User: How does a binder grip a surface that mixes positively charged arginines with small polar groups and a tyrosine? Covering such groups means displacing the water around them. My target is a MerR family transcriptional regulator from Lactobacillaceae.

Target sequence: MTTCSINALAKLAGVSTRTLRFYDKKGLLRARRDLDNNYRYYDETEVDQLQRIMFLRLFDLPLDQIKKILDKSEAEQYQALNNQRQHIIVERDRLSSLLVNLDKTLATMKGASKMKDTEKFAAFKTKTINDNET

Starting minibinder, 80 residues: SDDEGGENSPEFKRKKRALKRKWKRRLAKLKRAYLKRLKAAKAMGSKKAIDRAEQSYGDKDDNDNERYHQEQEALKAEAQ

Modelled complex:
């Protein structure tokens, strides 16, 4: 079994050691302790549990609610994570729509830039002349 | 006869005991510093100062225990 220190887990997951100690204190993610040297370490089980916590936190679910979910059966935890998957899909689709809208704006700006001098006023001059002759 | 090799040697056992004594001294020093800082923070009535004292102690305690663990592993590797 591969194990890691609190410093290694913090680096791996992109969280602070303060966060990991807080999760341990709250019973959300308990570290293991070496009896001889009191070395705090984590194995695959704790790494998997941290990943679940981070997914449940993505949309600001309160820590007390996450703790309640983690105390439930594997099937119930799977369902909670599946709900987070659905939230991620919705956010992905929203960002994709925003990107499409931005791409249209950028294309308009390029077109306006390309028509800046010679074409920008040519249609105006031609149109003005025709309107005035009627 | 010849020597006891590896982790059974008297030299290994002496080094192991020395590492443990160093670790215990560092822990005692860390604890005294923490208790002093915590007492001052409580006298101020500052929840932020209490939290900072606790987090600093947590970091130093974890780092010291990890250092000791690494020193033990290095000593074992030396003996092989």
């Amino acid at each position: 079994m591969t194990t890691c220190s609190i410093n290694a887990l913090a680096k791996l997951a992109g969280v602070s050691t303060r966060t990991l100690r807080f999760y341990d204190k709250k019973g959300l993610l308990r570290a293991r302790r070496d009896l001889d040297n009191n070395y705090r370490y984590y194995d695959e089980t704790e790494v998997d549990q941290l990943q679940r916590i981070m997914f449940l936190r993505l949309f600001d679910l309160p820590l007390d609610q996450i703790k309640k979910i983690l105390d439930k059966s594997e099937a119930e935890q799977y369902q909670a994570l599946n709900n987070q998957r659905q939230h991620i899909i919705v956010e992905r689709d929203r960002l994709s729509s925003l990107l499409v809208n931005l791409d249209k704006t950028l294309a308009t700006m390029k077109g306006a830039s390309k028509m800046k001098d010679t074409e920008k006023f040519a249609a105006f001059k031609t149109k003005t002349i025709n309107d005035n002759e009627t | 006869s010849d020597d006891e090799g590896g982790e059974n040697s008297p030299e290994f056992k002496r080094k192991k005991r020395a590492l443990k004594r160093k670790w215990k001294r560092r822990l005692a020093k860390l604890k005294r510093a923490y208790l002093k800082r915590l007492k001052a923070a409580k006298a101020m009535g500052s929840k932020k100062a209490i939290d900072r004292a606790e987090q600093s102690y947590g970091d130093k305690d974890d780092n010291d225990n990890e250092r000791y663990h690494q020193e033990q592993e290095a000593l074992k590797a030396e003996a092989q």

Model: The structures and binding changes described here are all predictions, not measurements. The binder mainly uses its second helix. Its Gln55, Asp59 and Asp62 face the target's Arg18, Arg21 and Arg40, while its Asn63 and Glu66 meet the region around target Ser5 and Asn7. Binder Asn65, Tyr68, His69 and Gln72, with Trp23 from the first helix, line target Asn37 to Tyr39. Each mutant is compared with the template, the best design so far.

User: Which way does affinity move with p.Gln55Glu?

Model: Downward, in the prediction. Gln55 rests against target Arg18, whereas the glutamate only grazes target Arg21, and binder Asp62 stops packing against target Arg40. A nearby opposite charge does not guarantee a salt bridge.

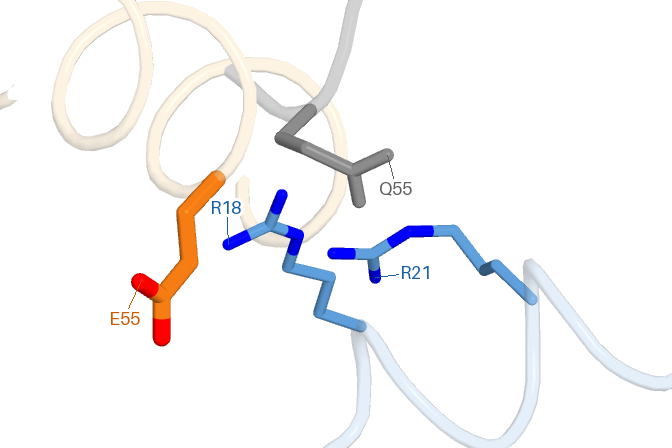
The p.Gln55Glu site with target Arg18 and Arg21, the old side chain gray, the new orange and target residues blue. Dashes in these pictures mark polar contacts in a single prediction; some don't hold up in repeat predictions, and the text doesn't count them.

User: Would ordering p.Gly58Ala give me a better binder?

Model: Yes, a better predicted binder. Gly58 hardly reaches target Arg21, but alanine's methyl group settles against it. That contact may help, as may alanine's preference for helices. This becomes the template.

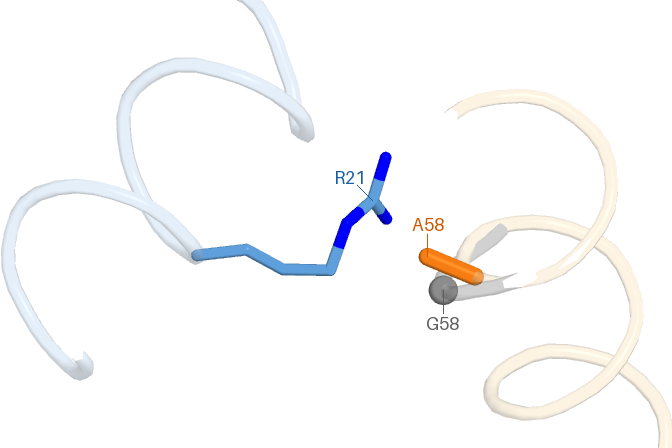
The p.Gly58Ala site beside target Arg21.

User: Is binding diminished in p.Tyr68His/p.His69Trp?

Model: Yes, computed binding is diminished. Position 68 still touches target Asn37 and position 69 target Tyr39, but His69's hydrogen bond to Asn37 goes, as does binder Asp62's packing against target Arg40. Neither mutation can be blamed alone.

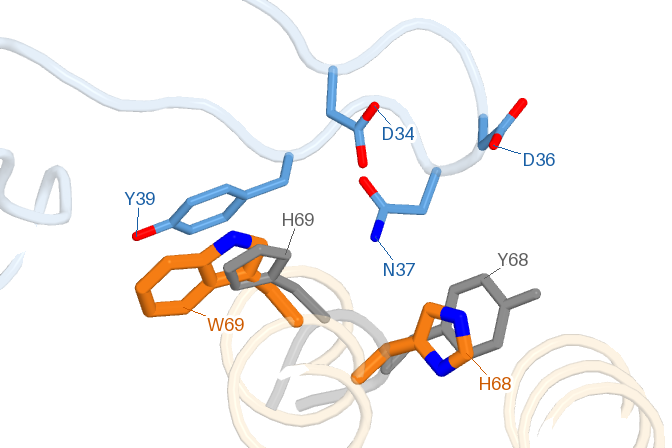
Mutations p.Tyr68His/p.His69Trp near target Asn37 and Tyr39.

User: Is p.Asp59Ile/p.Asn65Ala an improvement over the template?

Model: No, a large predicted step backward. In the template, Asp59 hydrogen-bonds to target Thr17 and pairs with target Arg21, while Asn65 bonds to the backbone of target Asn38. Neither new side chain can do this, and the mutant has no reliable placement.

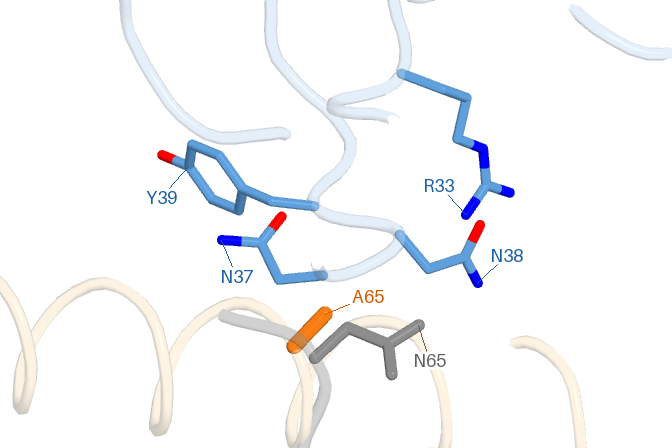
The p.Asn65Ala site near target Asn37, Asn38 and Tyr39.

User: Where does p.His69Asn take affinity?

Model: Sharply downward, as modelled. His69 hydrogen-bonds to target Asn37 and lies against target Tyr39. Asparagine is polar too but lacks the ring, so shape may matter, though no dependable complex emerges to show it.

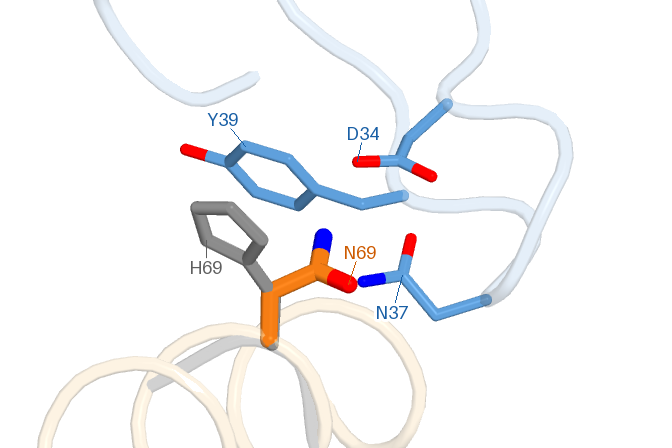
Mutation p.His69Asn overlaid on the earlier pose, with target Asn37 and Tyr39.

User: Would p.Asp62Ile get me a better binder?

Model: No, it is expected to be much worse. Asp62 sits against target Ile6 and forms salt bridges with target Arg21 and Arg40. The mutant's placement is uncertain, but isoleucine would presumably deprive both arginines of a charge partner.

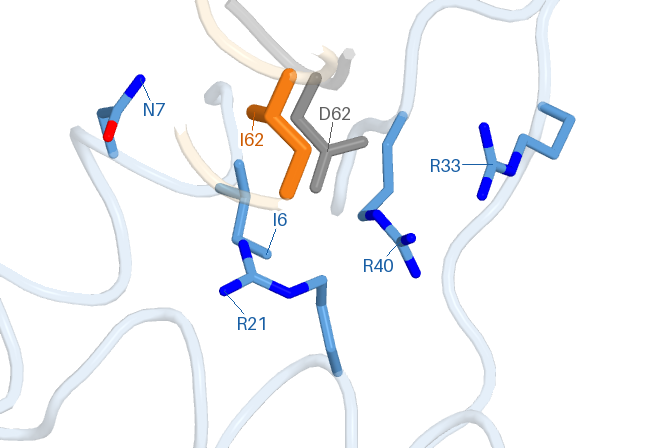
Mutation p.Asp62Ile overlaid on the earlier pose, with target Ile6, Arg21 and Arg40.

User: Does p.Gln55Arg diminish binding?

Model: Yes, predicted binding falls steeply, with no trustworthy pose. In this template, Gln55 touches target Arg18 and hydrogen-bonds to target Arg21. Another positive charge would plausibly repel both.

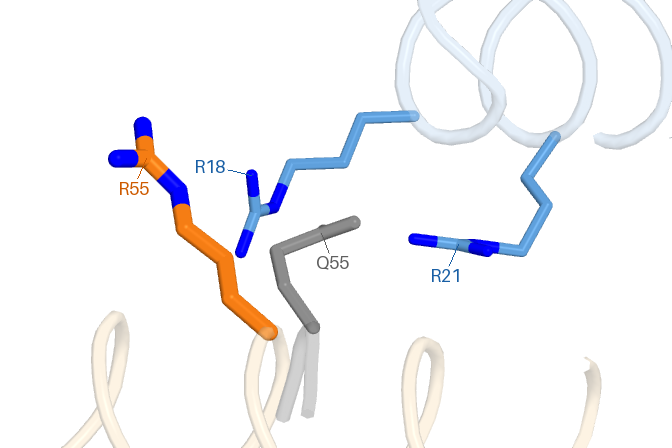
The p.Gln55Arg site with target Arg18 and Arg21.

User: Does p.Asp59Tyr improve on the template?

Model: No, it is a major computed setback. Tyrosine leans on target Arg21 but gives up the salt bridge to it and the hydrogen bond to target Thr17. Binder Ala58 also loses its packing, although binder Asp62 gains a bridge to target Arg33. Bulk seems a poor substitute for charge here.

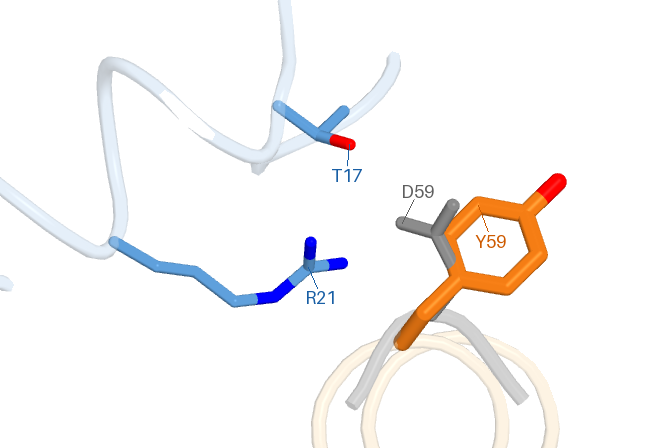
The p.Asp59Tyr site with target Thr17 and Arg21.

User: Which direction does affinity take with p.Asn65Thr/p.Glu66Lys?

Model: Far downward, by prediction, and the pose is unresolved. Glu66 hydrogen-bonds to target Ser5 and Asn7 and rests on target Tyr39. Lysine reverses the charge and cannot accept those bonds, but replacing Asn65, which holds target Asn38, may contribute too.

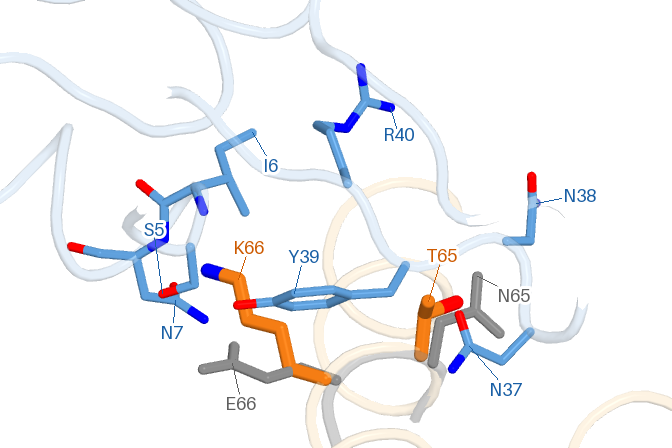
Mutations p.Asn65Thr/p.Glu66Lys overlaid on the earlier pose, with target Ser5, Asn7 and Asn38.

User: If I order p.Asn65Phe, do I get a better binder?

Model: No, a far worse one in the model. Phenylalanine cannot make Asn65's hydrogen bond to the target Asn38 backbone, and its ring may crowd that strand. Without a credible pose, the cause stays open.

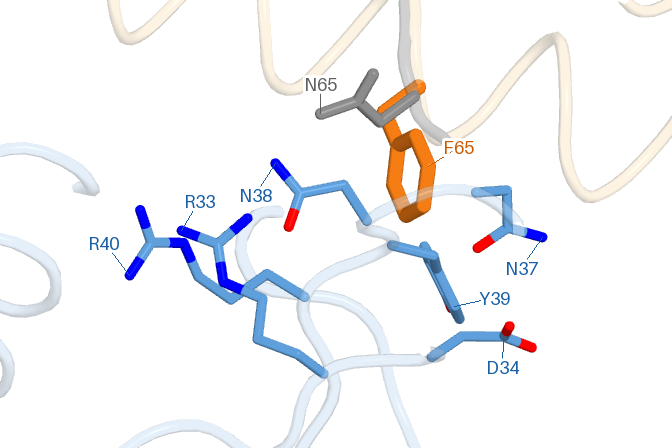
Mutation p.Asn65Phe overlaid on the earlier pose, with target Asn37, Asn38 and Tyr39.

User: Is binding reduced in p.Asp61Leu/p.Glu66Lys/p.Tyr68Gln?

Model: Yes, greatly, according to the prediction, which yields no settled complex. In the template, Asp61 only skims target Asn38, Tyr68 covers target Asn37, and Glu66 bonds to target Ser5 and Asn7. Lysine at 66 is again a suspect, but is not isolated.

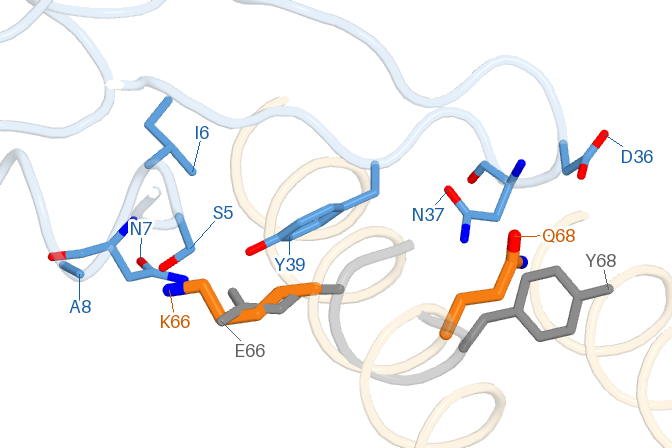
Mutations p.Glu66Lys/p.Tyr68Gln overlaid on the earlier pose, with target Ser5, Asn7 and Asn37.

User: Is p.Gln55Glu/p.Asp64Asn an improvement?

Model: Yes, a predicted improvement, and both mutations join Ala58 in the template. Glu55 stays against target Arg18 and replaces a hydrogen bond to target Arg21 with a salt bridge. Position 64 has no persistent target contact before or after. The binder does lose Asp51's bridge to target Arg18, Ala58's packing and Asp59's bond to target Thr17.

Earlier, p.Gln55Glu alone fares worse, so context seems to matter. Ala58, the charge removed at 64, or both could make the difference.

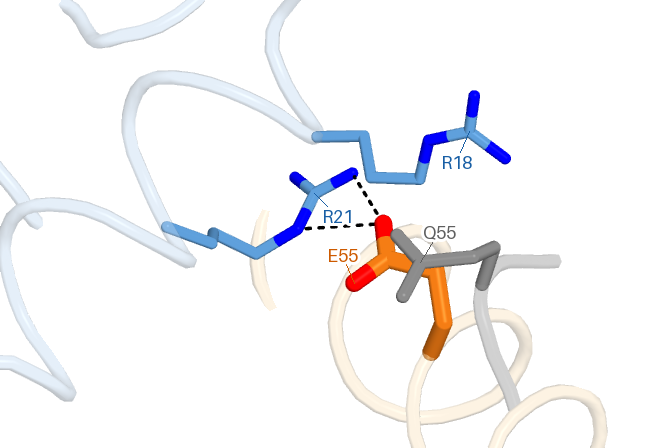
The p.Gln55Glu site with target Arg18 and Arg21.

User: How does affinity move with p.Asn65Tyr/p.Glu66Met/p.Tyr68Leu?

Model: Steeply downward, as computed, with no convincing pose. The mutations remove the groups that bond to target Asn38, Ser5 and Asn7, plus the ring against target Asn37. Greasier side chains probably suit this polar patch poorly, though their separate effects are unknown.

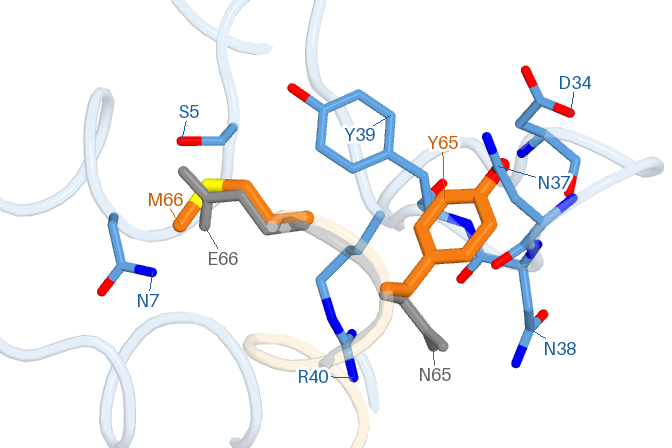
Mutations p.Asn65Tyr/p.Glu66Met overlaid on the earlier pose, with target Ser5, Asn7 and Asn38.

User: Would ordering p.Ala58Asp/p.Asn65Gly give me something better?

Model: No, a worse predicted binder. Where Ala58 now only brushes target Arg21, aspartate presses against it and pairs with target Lys25. Gly65 gives up target Asn38 and just grazes target Tyr39. The new salt bridge is apparently not enough, and either mutation could carry the cost.

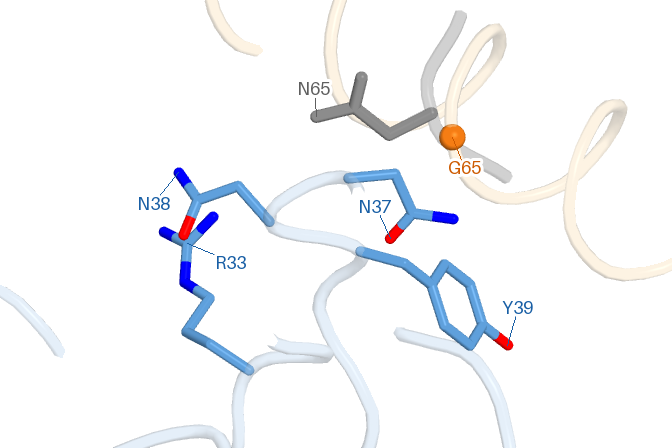
The p.Asn65Gly site near target Asn38 and Tyr39.

User: Is binding diminished with p.His69Ile?

Model: Yes, modelled binding is greatly diminished. Isoleucine still meets target Tyr39 but cannot hydrogen-bond to target Asn37. Binder Asn65 also shifts from target Asn38 to Tyr39, and binder Asp62 loses its packing against target Arg40, suggesting a wider disturbance.

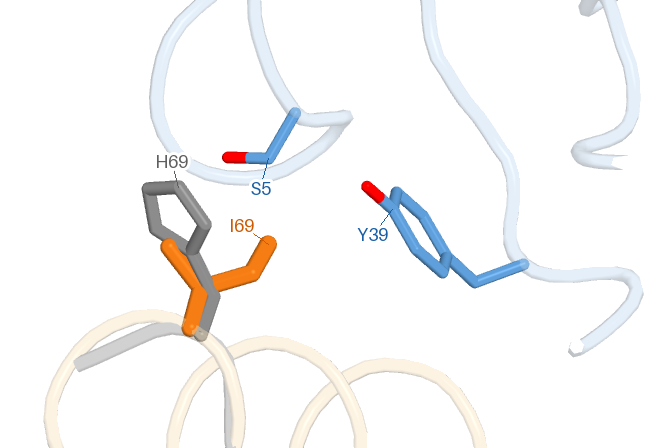
The p.His69Ile site with target Ser5 and Tyr39, the old binder overlaid on the new pose.

User: Does p.His69Leu beat the template?

Model: No, it is a long step backward in the prediction. Leucine likewise keeps target Tyr39 and loses the bond to target Asn37, without those other shifts. Since asparagine also fares badly, histidine's combination of a compact ring and polarity may be what fits.

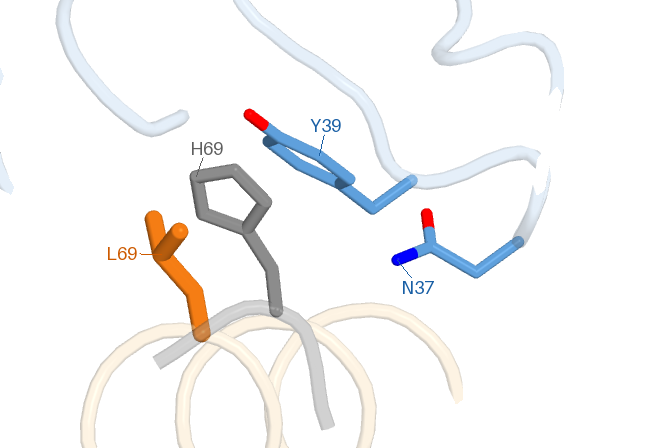
The p.His69Leu site with target Asn37 and Tyr39.

User: Which way does p.Asp62Tyr/p.Asn63Gln/p.Glu66Met send affinity?

Model: Predicted affinity drops a long way, and the binder cannot be placed reliably. The mutant removes the carboxylate that bridges target Arg21 and Arg40 and the one that bonds to target Ser5 and Asn7. It also lengthens Asn63, another partner of Asn7. Any of these could hurt.

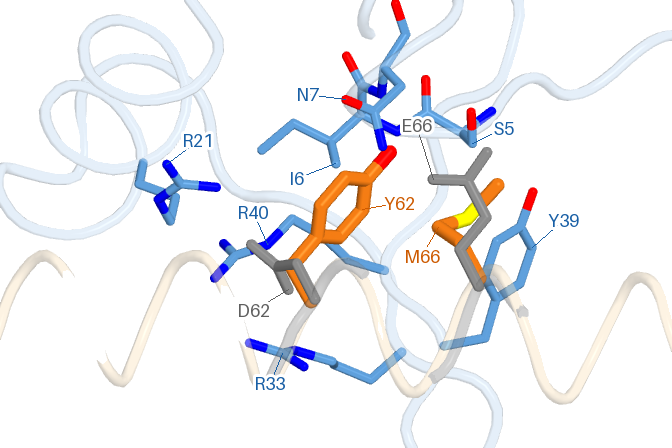
Mutations p.Asp62Tyr/p.Glu66Met overlaid on the earlier pose, with target Ser5, Asn7, Arg21 and Arg40.

User: Would p.Lys20Arg/p.Asn65Gly/p.Tyr68Asn give me a better binder?

Model: Yes, a better one by prediction, and all three mutations are kept. On the binder's first helix, Arg20 lightly touches target Asp36, where lysine has no lasting contact. Gly65 trades its hold on target Asn38 for glancing contacts with target Asn37 and Tyr39. Asn68 lies against Asn37, as tyrosine does, and adds a hydrogen bond. Binder Trp23 gains a bond to the Asn37 backbone, while binder Gln72 loses its bond to that residue. A better fit around Asn37 may explain the gain, but no single mutation can take the credit.

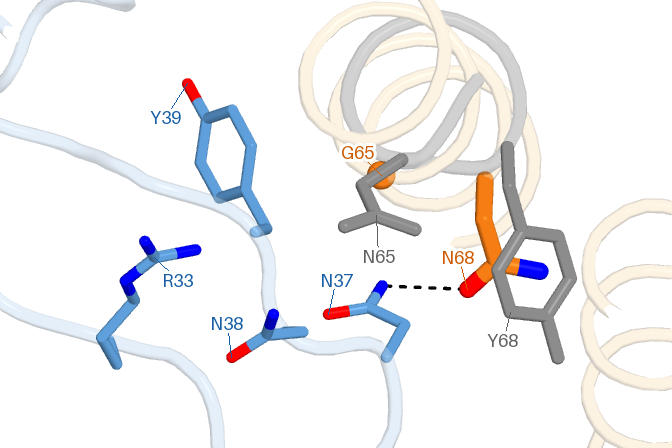
Mutations p.Asn65Gly/p.Tyr68Asn near target Asn37, Asn38 and Tyr39.

User: Which design is best overall?

Model: The one carrying p.Lys20Arg/p.Gln55Glu/p.Gly58Ala/p.Asp64Asn/p.Asn65Gly/p.Tyr68Asn. It is predicted to bind far better than the start, with a confidently modelled interface.

Final sequence: SDDEGGENSPEFKRKKRALRRKWKRRLAKLKRAYLKRLKAAKAMGSKKAIDRAEESYADKDDNNGERNHQEQEALKAEAQ

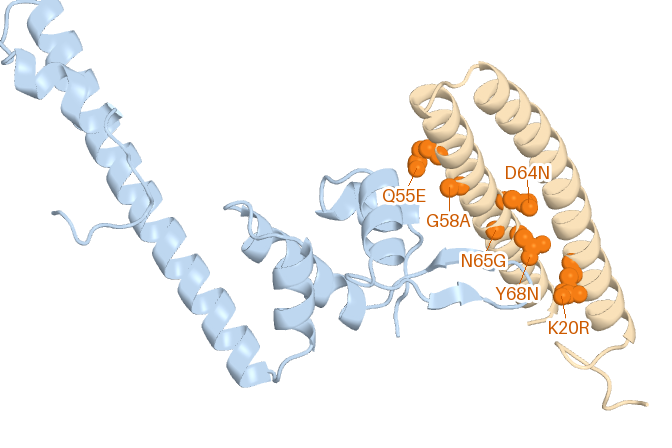
The final complex, with the target pale blue, the binder pale orange and side chains that differ from the start as orange spheres.

User: What does this target want from a binder?

Model: The predictions favor carboxylates facing its arginines. Binder Asp59 and Asp62 pair with target Arg21, and Asp62 also reaches target Arg33 and Arg40. Alanine suits binder position 58, while glutamate at 55 depends on context.

Along the polar patch, they favor hydrogen-bonding partners: binder Asn63 and Glu66 for target Asn7, Glu66 also for target Ser5, and binder Trp23 and Asn68 for target Asn37, though none is tested alone. They favor histidine at 69 against target Tyr39, even though its bond to Asn37 is absent from the final interface.

They disfavor arginine at binder position 55, uncharged bulk at 59 or 62, aromatic rings at 65, replacements for His69, and combinations that remove Glu66.